User: What is the target, and where does the nanobody sit on it?

Target sequence: MRPKRFTPLLSHDELAFYDAVAQNQSAVELQGEEVLAQIARELVGVMQRDTKTDWTVRDDVRAKLRSSIKRLLVKYRYPPDKQPEAIKLVIEQMEALAPHYAERARHAG

Starting nanobody: QLQLVESGGGLVQAGGSMRLSCAASRNIRYFRIGWHRQAPGKQRELVAKILLRVPNYADSVKGRFTISRDNTKNTVYLQMNSLKVEDTAVYYCAARDLTTEYDYWGQGTQVTVSS

Folding the sequences together gives this model.
């Protein structure tokens, strides 16, 4: 299998978020793969900024994260009726990536 | 090197169910894992893929097939329900190492759906 090639290429984390937002075929058809790739790139930034705390166990931090993801989807005109499912899937990928980011933070100091 | 071994294929009647397994020789946490299939005389096509927790499916199998993974066993599964004769194919497990972009393929397992 070959991943979709983008310019610039998507990293592992960006591909994980791309898979979440691209799962809905109507979003792929309406927004186009390049717009979804840009959303994925910006979601990595959201994770880096908004998961510096114990976000997996704090309800207030998780709510802020959901709001940040929603604002990003609205910015790119992601289909409104599909936004709740996309947010859920993005959060699931962020949860799966959380140990990776914790390890990265320890090495970054 | 990553080795992938498929199992679980065979003969099943239309409307039936079957579960394919793909055992990996090492940790696959950061691999994109997928199932592809190739029917006689046709091009190999993606059936399902998963990176971390979010699966994606070809439209032809959506709602009928479920991909999942068990990280404790380094195994990926494809649960196939409501099987149709059109699902008859050799099913291949594939893994993409996203750091090197290298692809690993299993040997394939035959799935035959009879009417």

Model: The target is a type I restriction enzyme HindI endonuclease subunit-like C-terminal domain-containing protein, possibly just one domain of it. The site combines its N-terminal loop, Met1 to Pro3, with helical surfaces around His12 to Gln23 and Leu89 to His100. All structures and outcomes here are computed predictions about the interface, not measurements.

User: What does Arg53→Ser do in the first round?

Model: Arg53, in the binder's CDR2, rests against target Ala96, forms a salt bridge with Glu95 and hydrogen-bonds through its backbone to Gln93. With serine, predicted affinity is lower. Ser53 keeps the backbone bond and adds a side-chain bond to Gln93, apparently too little to replace the salt bridge and packing.

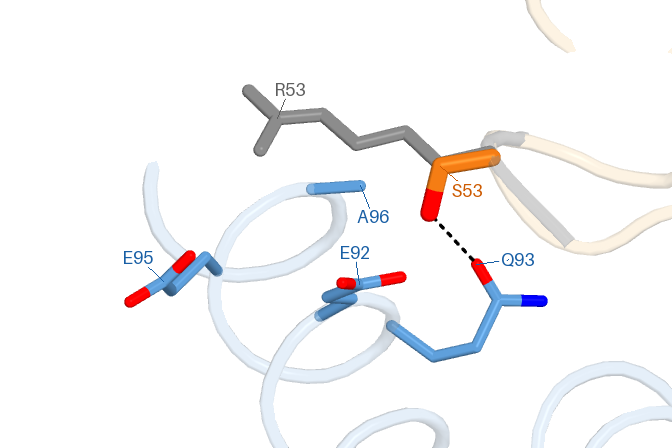
Arg53→Ser near target Gln93 and Glu95, with the old side chain gray, the new one orange and target residues blue. In every panel, a dashed line is a polar contact in that particular model; a bond that most other predictions lack is treated as absent in the text.

User: And Ile33→Val?

Model: Ile33, in CDR1, only grazes target Met1. Predicted binding is far weaker, with no reliable pose. The contacts do not explain this; isoleucine may support the loop from within.

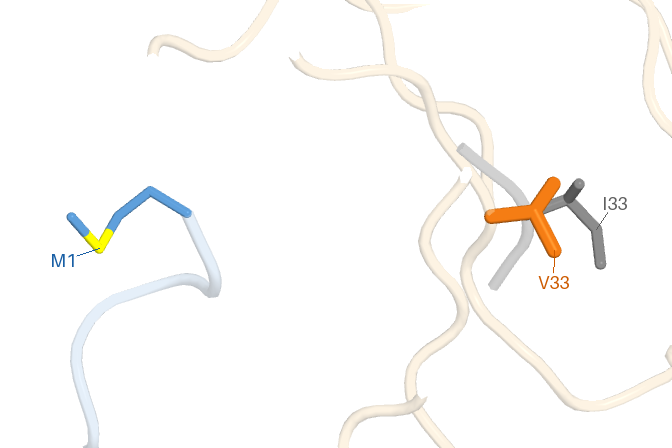
Ile33→Val beside target Met1.

User: What about Arg53→Asn?

Model: This again replaces the arginine that pairs with target Glu95. The variant is a much poorer predicted binder and cannot be placed with confidence. Like serine, asparagine is short and neutral, suggesting that reach and charge matter here.

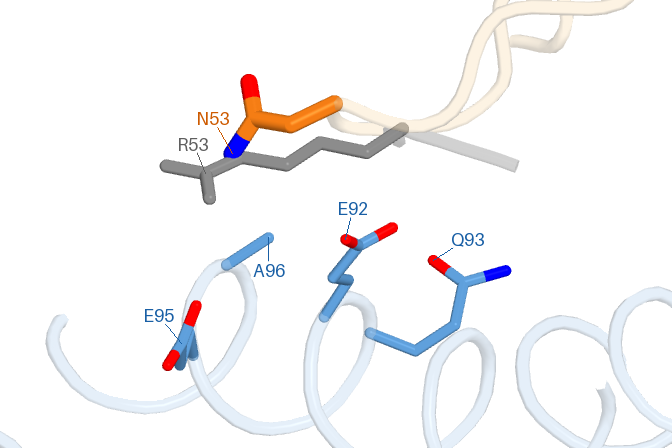
Arg53→Asn near target Glu92, Gln93 and Glu95.

User: How does Tyr30→Arg fare?

Model: The binder's Tyr30 lies against target His12 and His100. The modelled interface deteriorates. The nanobody shifts, with Arg30 forming a salt bridge to target Glu85 and a hydrogen bond to the Gln23 backbone. An aromatic ring against the histidines probably helps anchor the original pose.

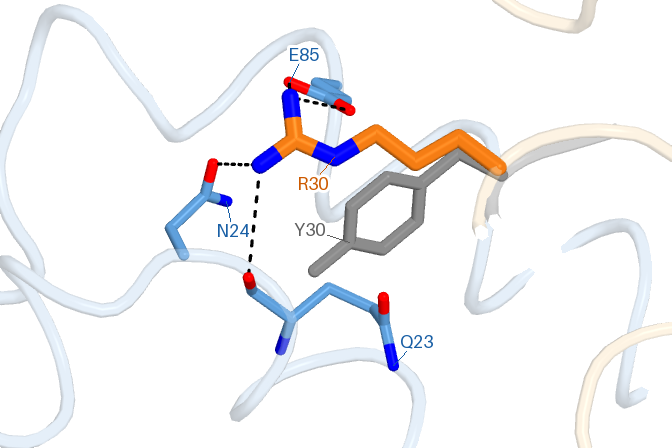
Tyr30→Arg near target Gln23 and Glu85, with the old binder overlaid on the variant's pose.

User: What happens with Gly34→Tyr/Leu51→Glu?

Model: Binder Gly34 brushes target Met1, while Leu51 sits on target Leu15 and Ala16 and bonds through its backbone to Gln93. By the model, this variant is far less likely to bind. No dependable pose emerges. Crowding at 34 or burying a charge at 51 could each be responsible.

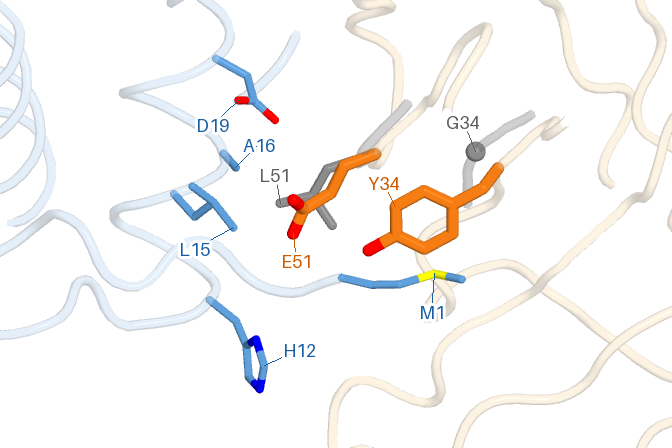
Gly34→Tyr/Leu51→Glu with target Met1, Leu15 and Ala16.

User: And Arg29→Lys/Lys49→Gln?

Model: Binder Arg29 skims target Ala96 and Pro99, and Lys49 hardly meets target Asp19. Predicted affinity is essentially unchanged, so the starting design remains the incumbent. Lys29 has no consistent partner and Gln49 just reaches target Met1, suggesting that both positions are peripheral.

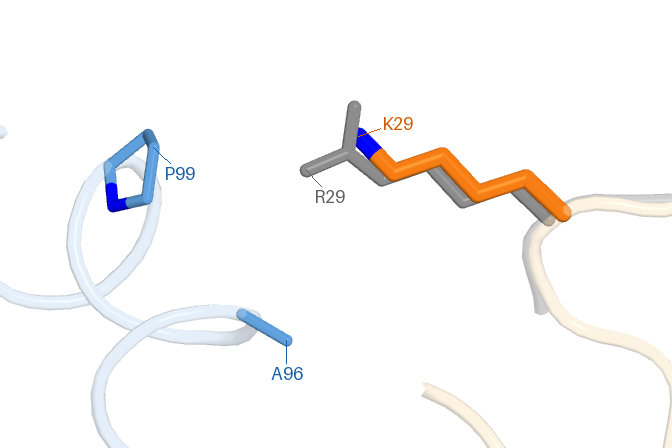
Arg29→Lys near target Ala96 and Pro99.

User: What comes of Tyr30→Trp/Arg96→Tyr?

Model: Tyr30 contacts target His12 and His100, and Arg96, in CDR3, leans on target Met1 and Pro3. Predicted binding is stronger, making this the incumbent. Trp30 keeps both histidines and adds a backbone hydrogen bond to His12. Tyr96 covers target Met1, Arg2 and Pro3, while the backbone of binder Glu101 bonds to Arg2. Broader aromatic packing may explain the gain, though neither substitution can be credited alone.

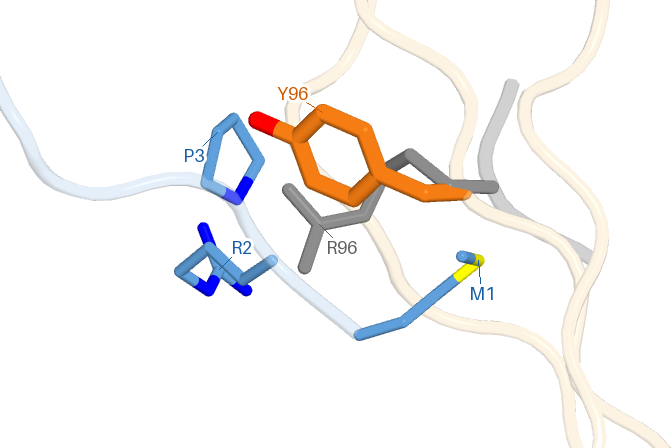
Arg96→Tyr beside target Met1, Arg2 and Pro3.

User: On that incumbent, what does Arg53→Ser/Val54→Ile do?

Model: Arg53 still pairs with target Glu95, and binder Val54 nestles against target Ala20, Leu89 and Gln93. Predicted affinity is much lower, and the pose becomes uncertain. Serine was already unfavorable alone, and isoleucine may also overfill a snug space.

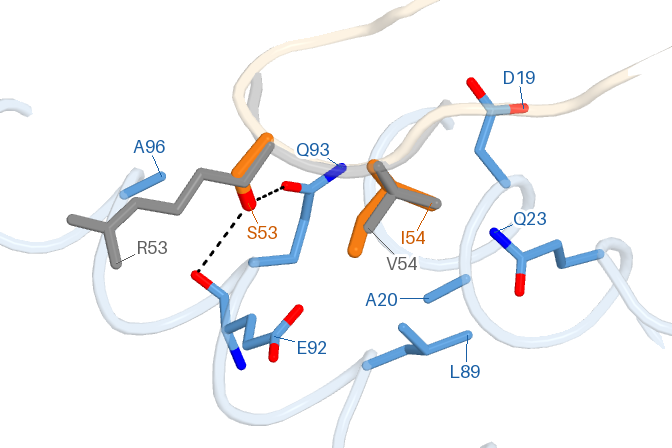
Arg53→Ser/Val54→Ile among target Ala20, Leu89, Glu92 and Gln93.

User: How about Gly34→Glu/Leu52→Ile?

Model: Gly34 is at the edge of target Met1, while binder Leu52 fits among target His12, Gln93, Ala96 and Leu97. The modelled interface deteriorates sharply, leaving no trustworthy pose. Position 34 may lack room for a large side chain, or isoleucine's branching may fit poorly at 52.

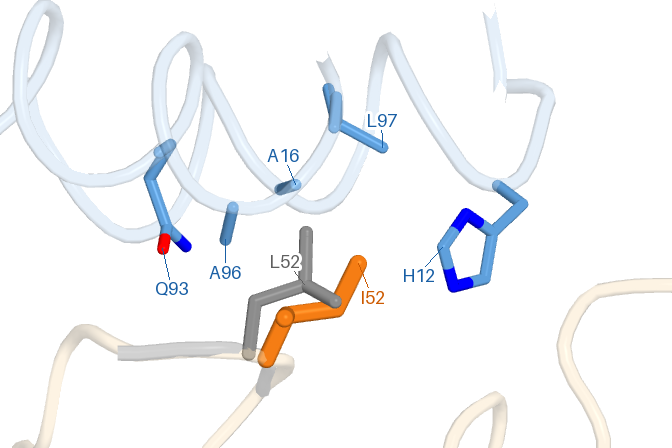
Leu52→Ile near target His12, Ala96 and Leu97, with the variant overlaid on the earlier design's pose.

User: And Leu98→Met?

Model: Leu98, in CDR3, touches target His12 and Leu15. The variant is a better predicted binder and becomes the incumbent. Met98 has the same partners, so the contacts offer no clear explanation; its flexible chain may simply fit more closely.

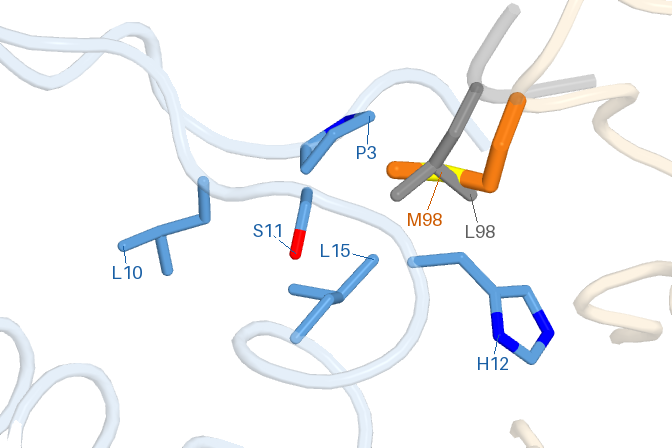
Leu98→Met beside target His12 and Leu15.

User: What does the round with Asn56→Tyr/Tyr96→Trp show?

Model: Binder Asn56 hydrogen-bonds to the target's Asp19 backbone and touches Gln23, while Tyr96 covers the target's N-terminus. Predicted binding is weaker. Trp96 keeps the same partners, but Tyr56 makes no lasting contact, and binder Asp103 loses its hydrogen bonds to the backbone of target Met1 and Arg2. Losses at either site could contribute.

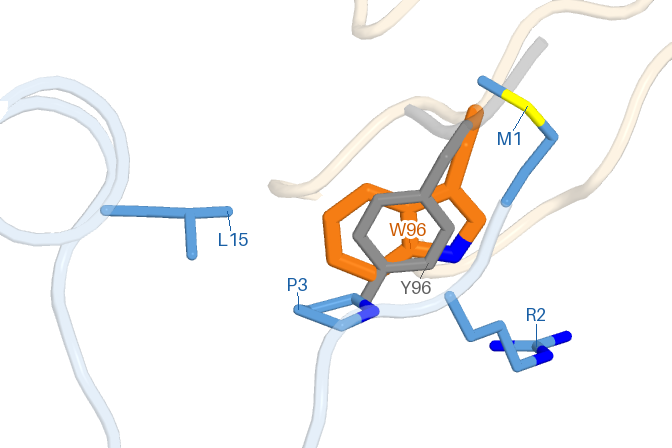
Tyr96→Trp with target Met1, Arg2 and Pro3.

User: What about Pro55→Thr?

Model: The backbone of binder Pro55 hydrogen-bonds to target Gln23. Threonine makes binding less likely, by the model. That bond survives, but binder Arg53 loses a salt bridge to target Glu92, Asn56 its bond to target Asp19, and Tyr96 its contact with target Met1. Proline probably holds CDR2 in shape.

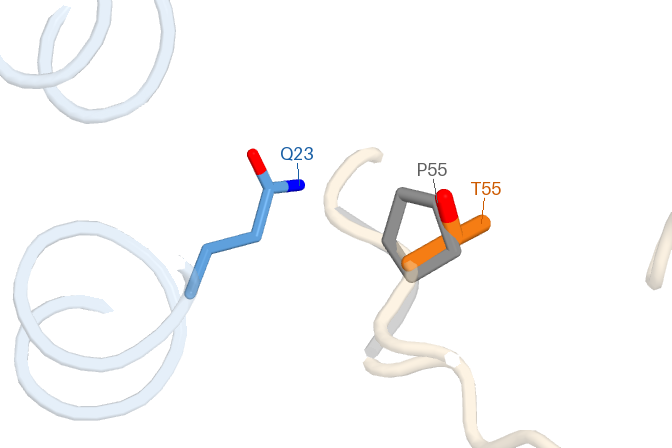
Pro55→Thr beside target Gln23.

User: And Pro55→Asn/Asp103→Lys?

Model: Pro55 bonds to target Gln23, and Asp103 to the backbone of target Met1 and Arg2. Predicted affinity is lower. Asn55 retains the backbone bond, but Arg53 again loses its salt bridge to target Glu92, and Lys103 merely brushes target Pro3. Both a looser CDR2 and the lost N-terminal bonds are plausible causes.

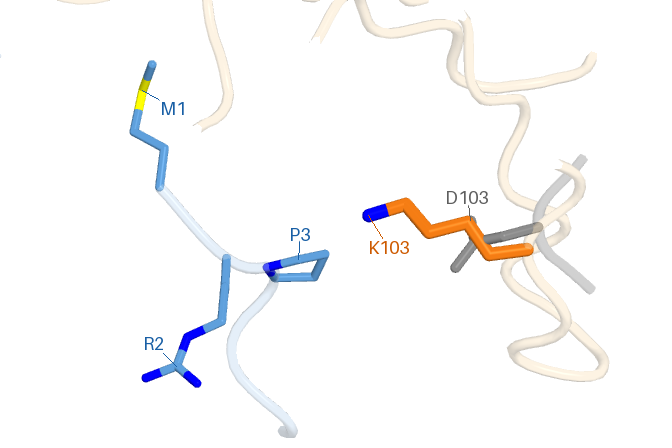
Asp103→Lys near target Met1, Arg2 and Pro3.

User: How does Arg32→Tyr/Asp103→Ser turn out?

Model: Arg32, in CDR1, contacts target Met1 and Leu15 and forms a salt bridge with Asp19; Asp103 holds the target's N-terminal backbone. The modelled interface improves, giving a new incumbent. Tyr32 lies against target Met1, Pro3 and Leu15, Ser103 keeps the bond to Met1, and binder Ala94 and Trp105 close in on that methionine. The added nonpolar packing seems to outweigh losing both the salt bridge and Asn56's bond to Asp19, although the substitutions' separate effects are unknown.

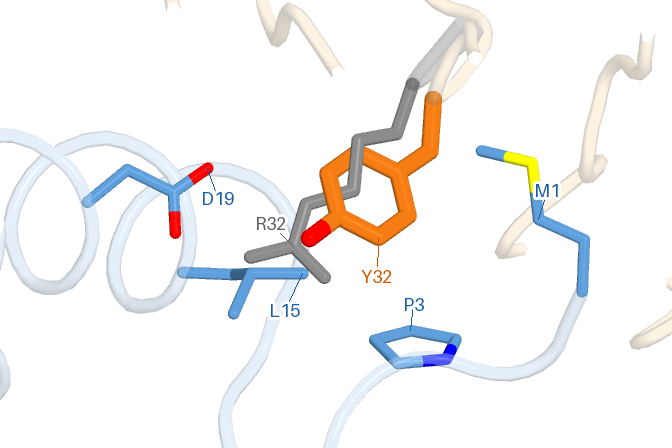
Arg32→Tyr among target Met1, Pro3, Leu15 and Asp19.

User: What does Asn56→Tyr/Tyr96→Trp do in this setting?

Model: Asn56 now only skirts target Asp19, Ala22 and Gln23, while Tyr96 still covers target Met1 to Pro3. Predicted binding is far weaker. Tyr56 scarcely reaches Gln23 and Trp96 keeps its partners. Despite some new contacts elsewhere, binder Trp30 loses its bond to target His12, and Tyr32 leaves target Met1. The extra bulk may disturb how the nanobody seats.

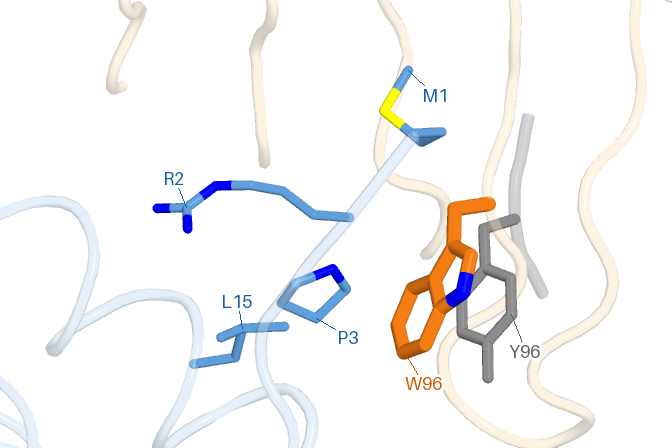
Tyr96→Trp near target Met1, Arg2, Pro3 and Leu15.

User: And Trp30→Tyr/Ser103→Asp?

Model: Trp30 spans target His12 and His100, and Ser103 bonds to the target's Met1 backbone. Restoring these starting residues gives a poorer predicted binder. Tyr30 keeps His12 but loses His100, while Asp103 gains a salt bridge to target Arg2. The smaller ring may be the cost, but the pair does not isolate it.

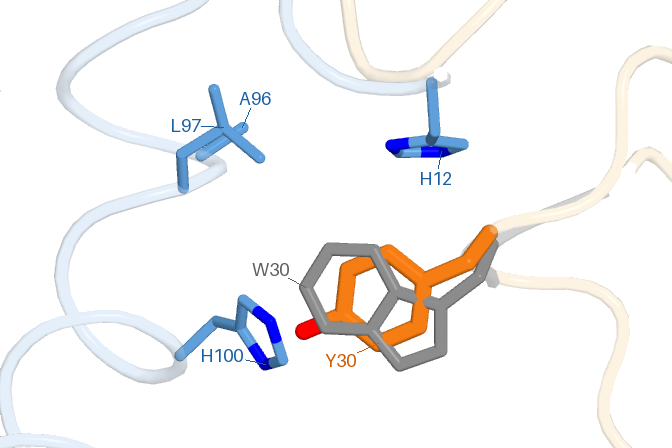
Trp30→Tyr beside target His12 and His100.

User: Which design is best overall?

Model: The one carrying Tyr30→Trp/Arg32→Tyr/Arg96→Tyr/Leu98→Met/Asp103→Ser. Its interface is confidently modelled, and its predicted affinity is far higher than the starting design's.

Its sequence: QLQLVESGGGLVQAGGSMRLSCAASRNIRWFYIGWHRQAPGKQRELVAKILLRVPNYADSVKGRFTISRDNTKNTVYLQMNSLKVEDTAVYYCAAYDMTTEYSYWGQGTQVTVSS

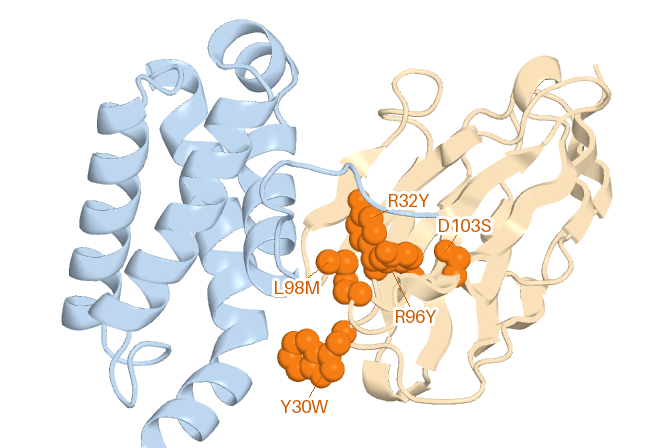
The final complex, with the target pale blue, the binder pale orange and side chains that differ from the start as orange spheres.

User: What does this target want from a binder?

Model: The predictions favor aromatic and nonpolar packing: binder Trp30 against target His12 and His100, Met98 against target His12 and Leu15, and Tyr32 and Tyr96 around target Met1 and Pro3, with a small hydrogen-bonding residue at binder position 103. Of these gains, only Met98's is shown in isolation.

Along the target's helices, they favor keeping CDR2's hydrophobic Leu51, Leu52 and Val54, its rigid Pro55, and a long, positive Arg53 facing target Glu92 and Glu95.

In the binder, they argue against arginine at 30, valine at 33, short neutral residues at 53 and replacing Pro55. Paired substitutions also suggest avoiding large residues at 34, a charge at 51, isoleucine at 52 or 54, lysine at 103, and added bulk at 56 and 96 together.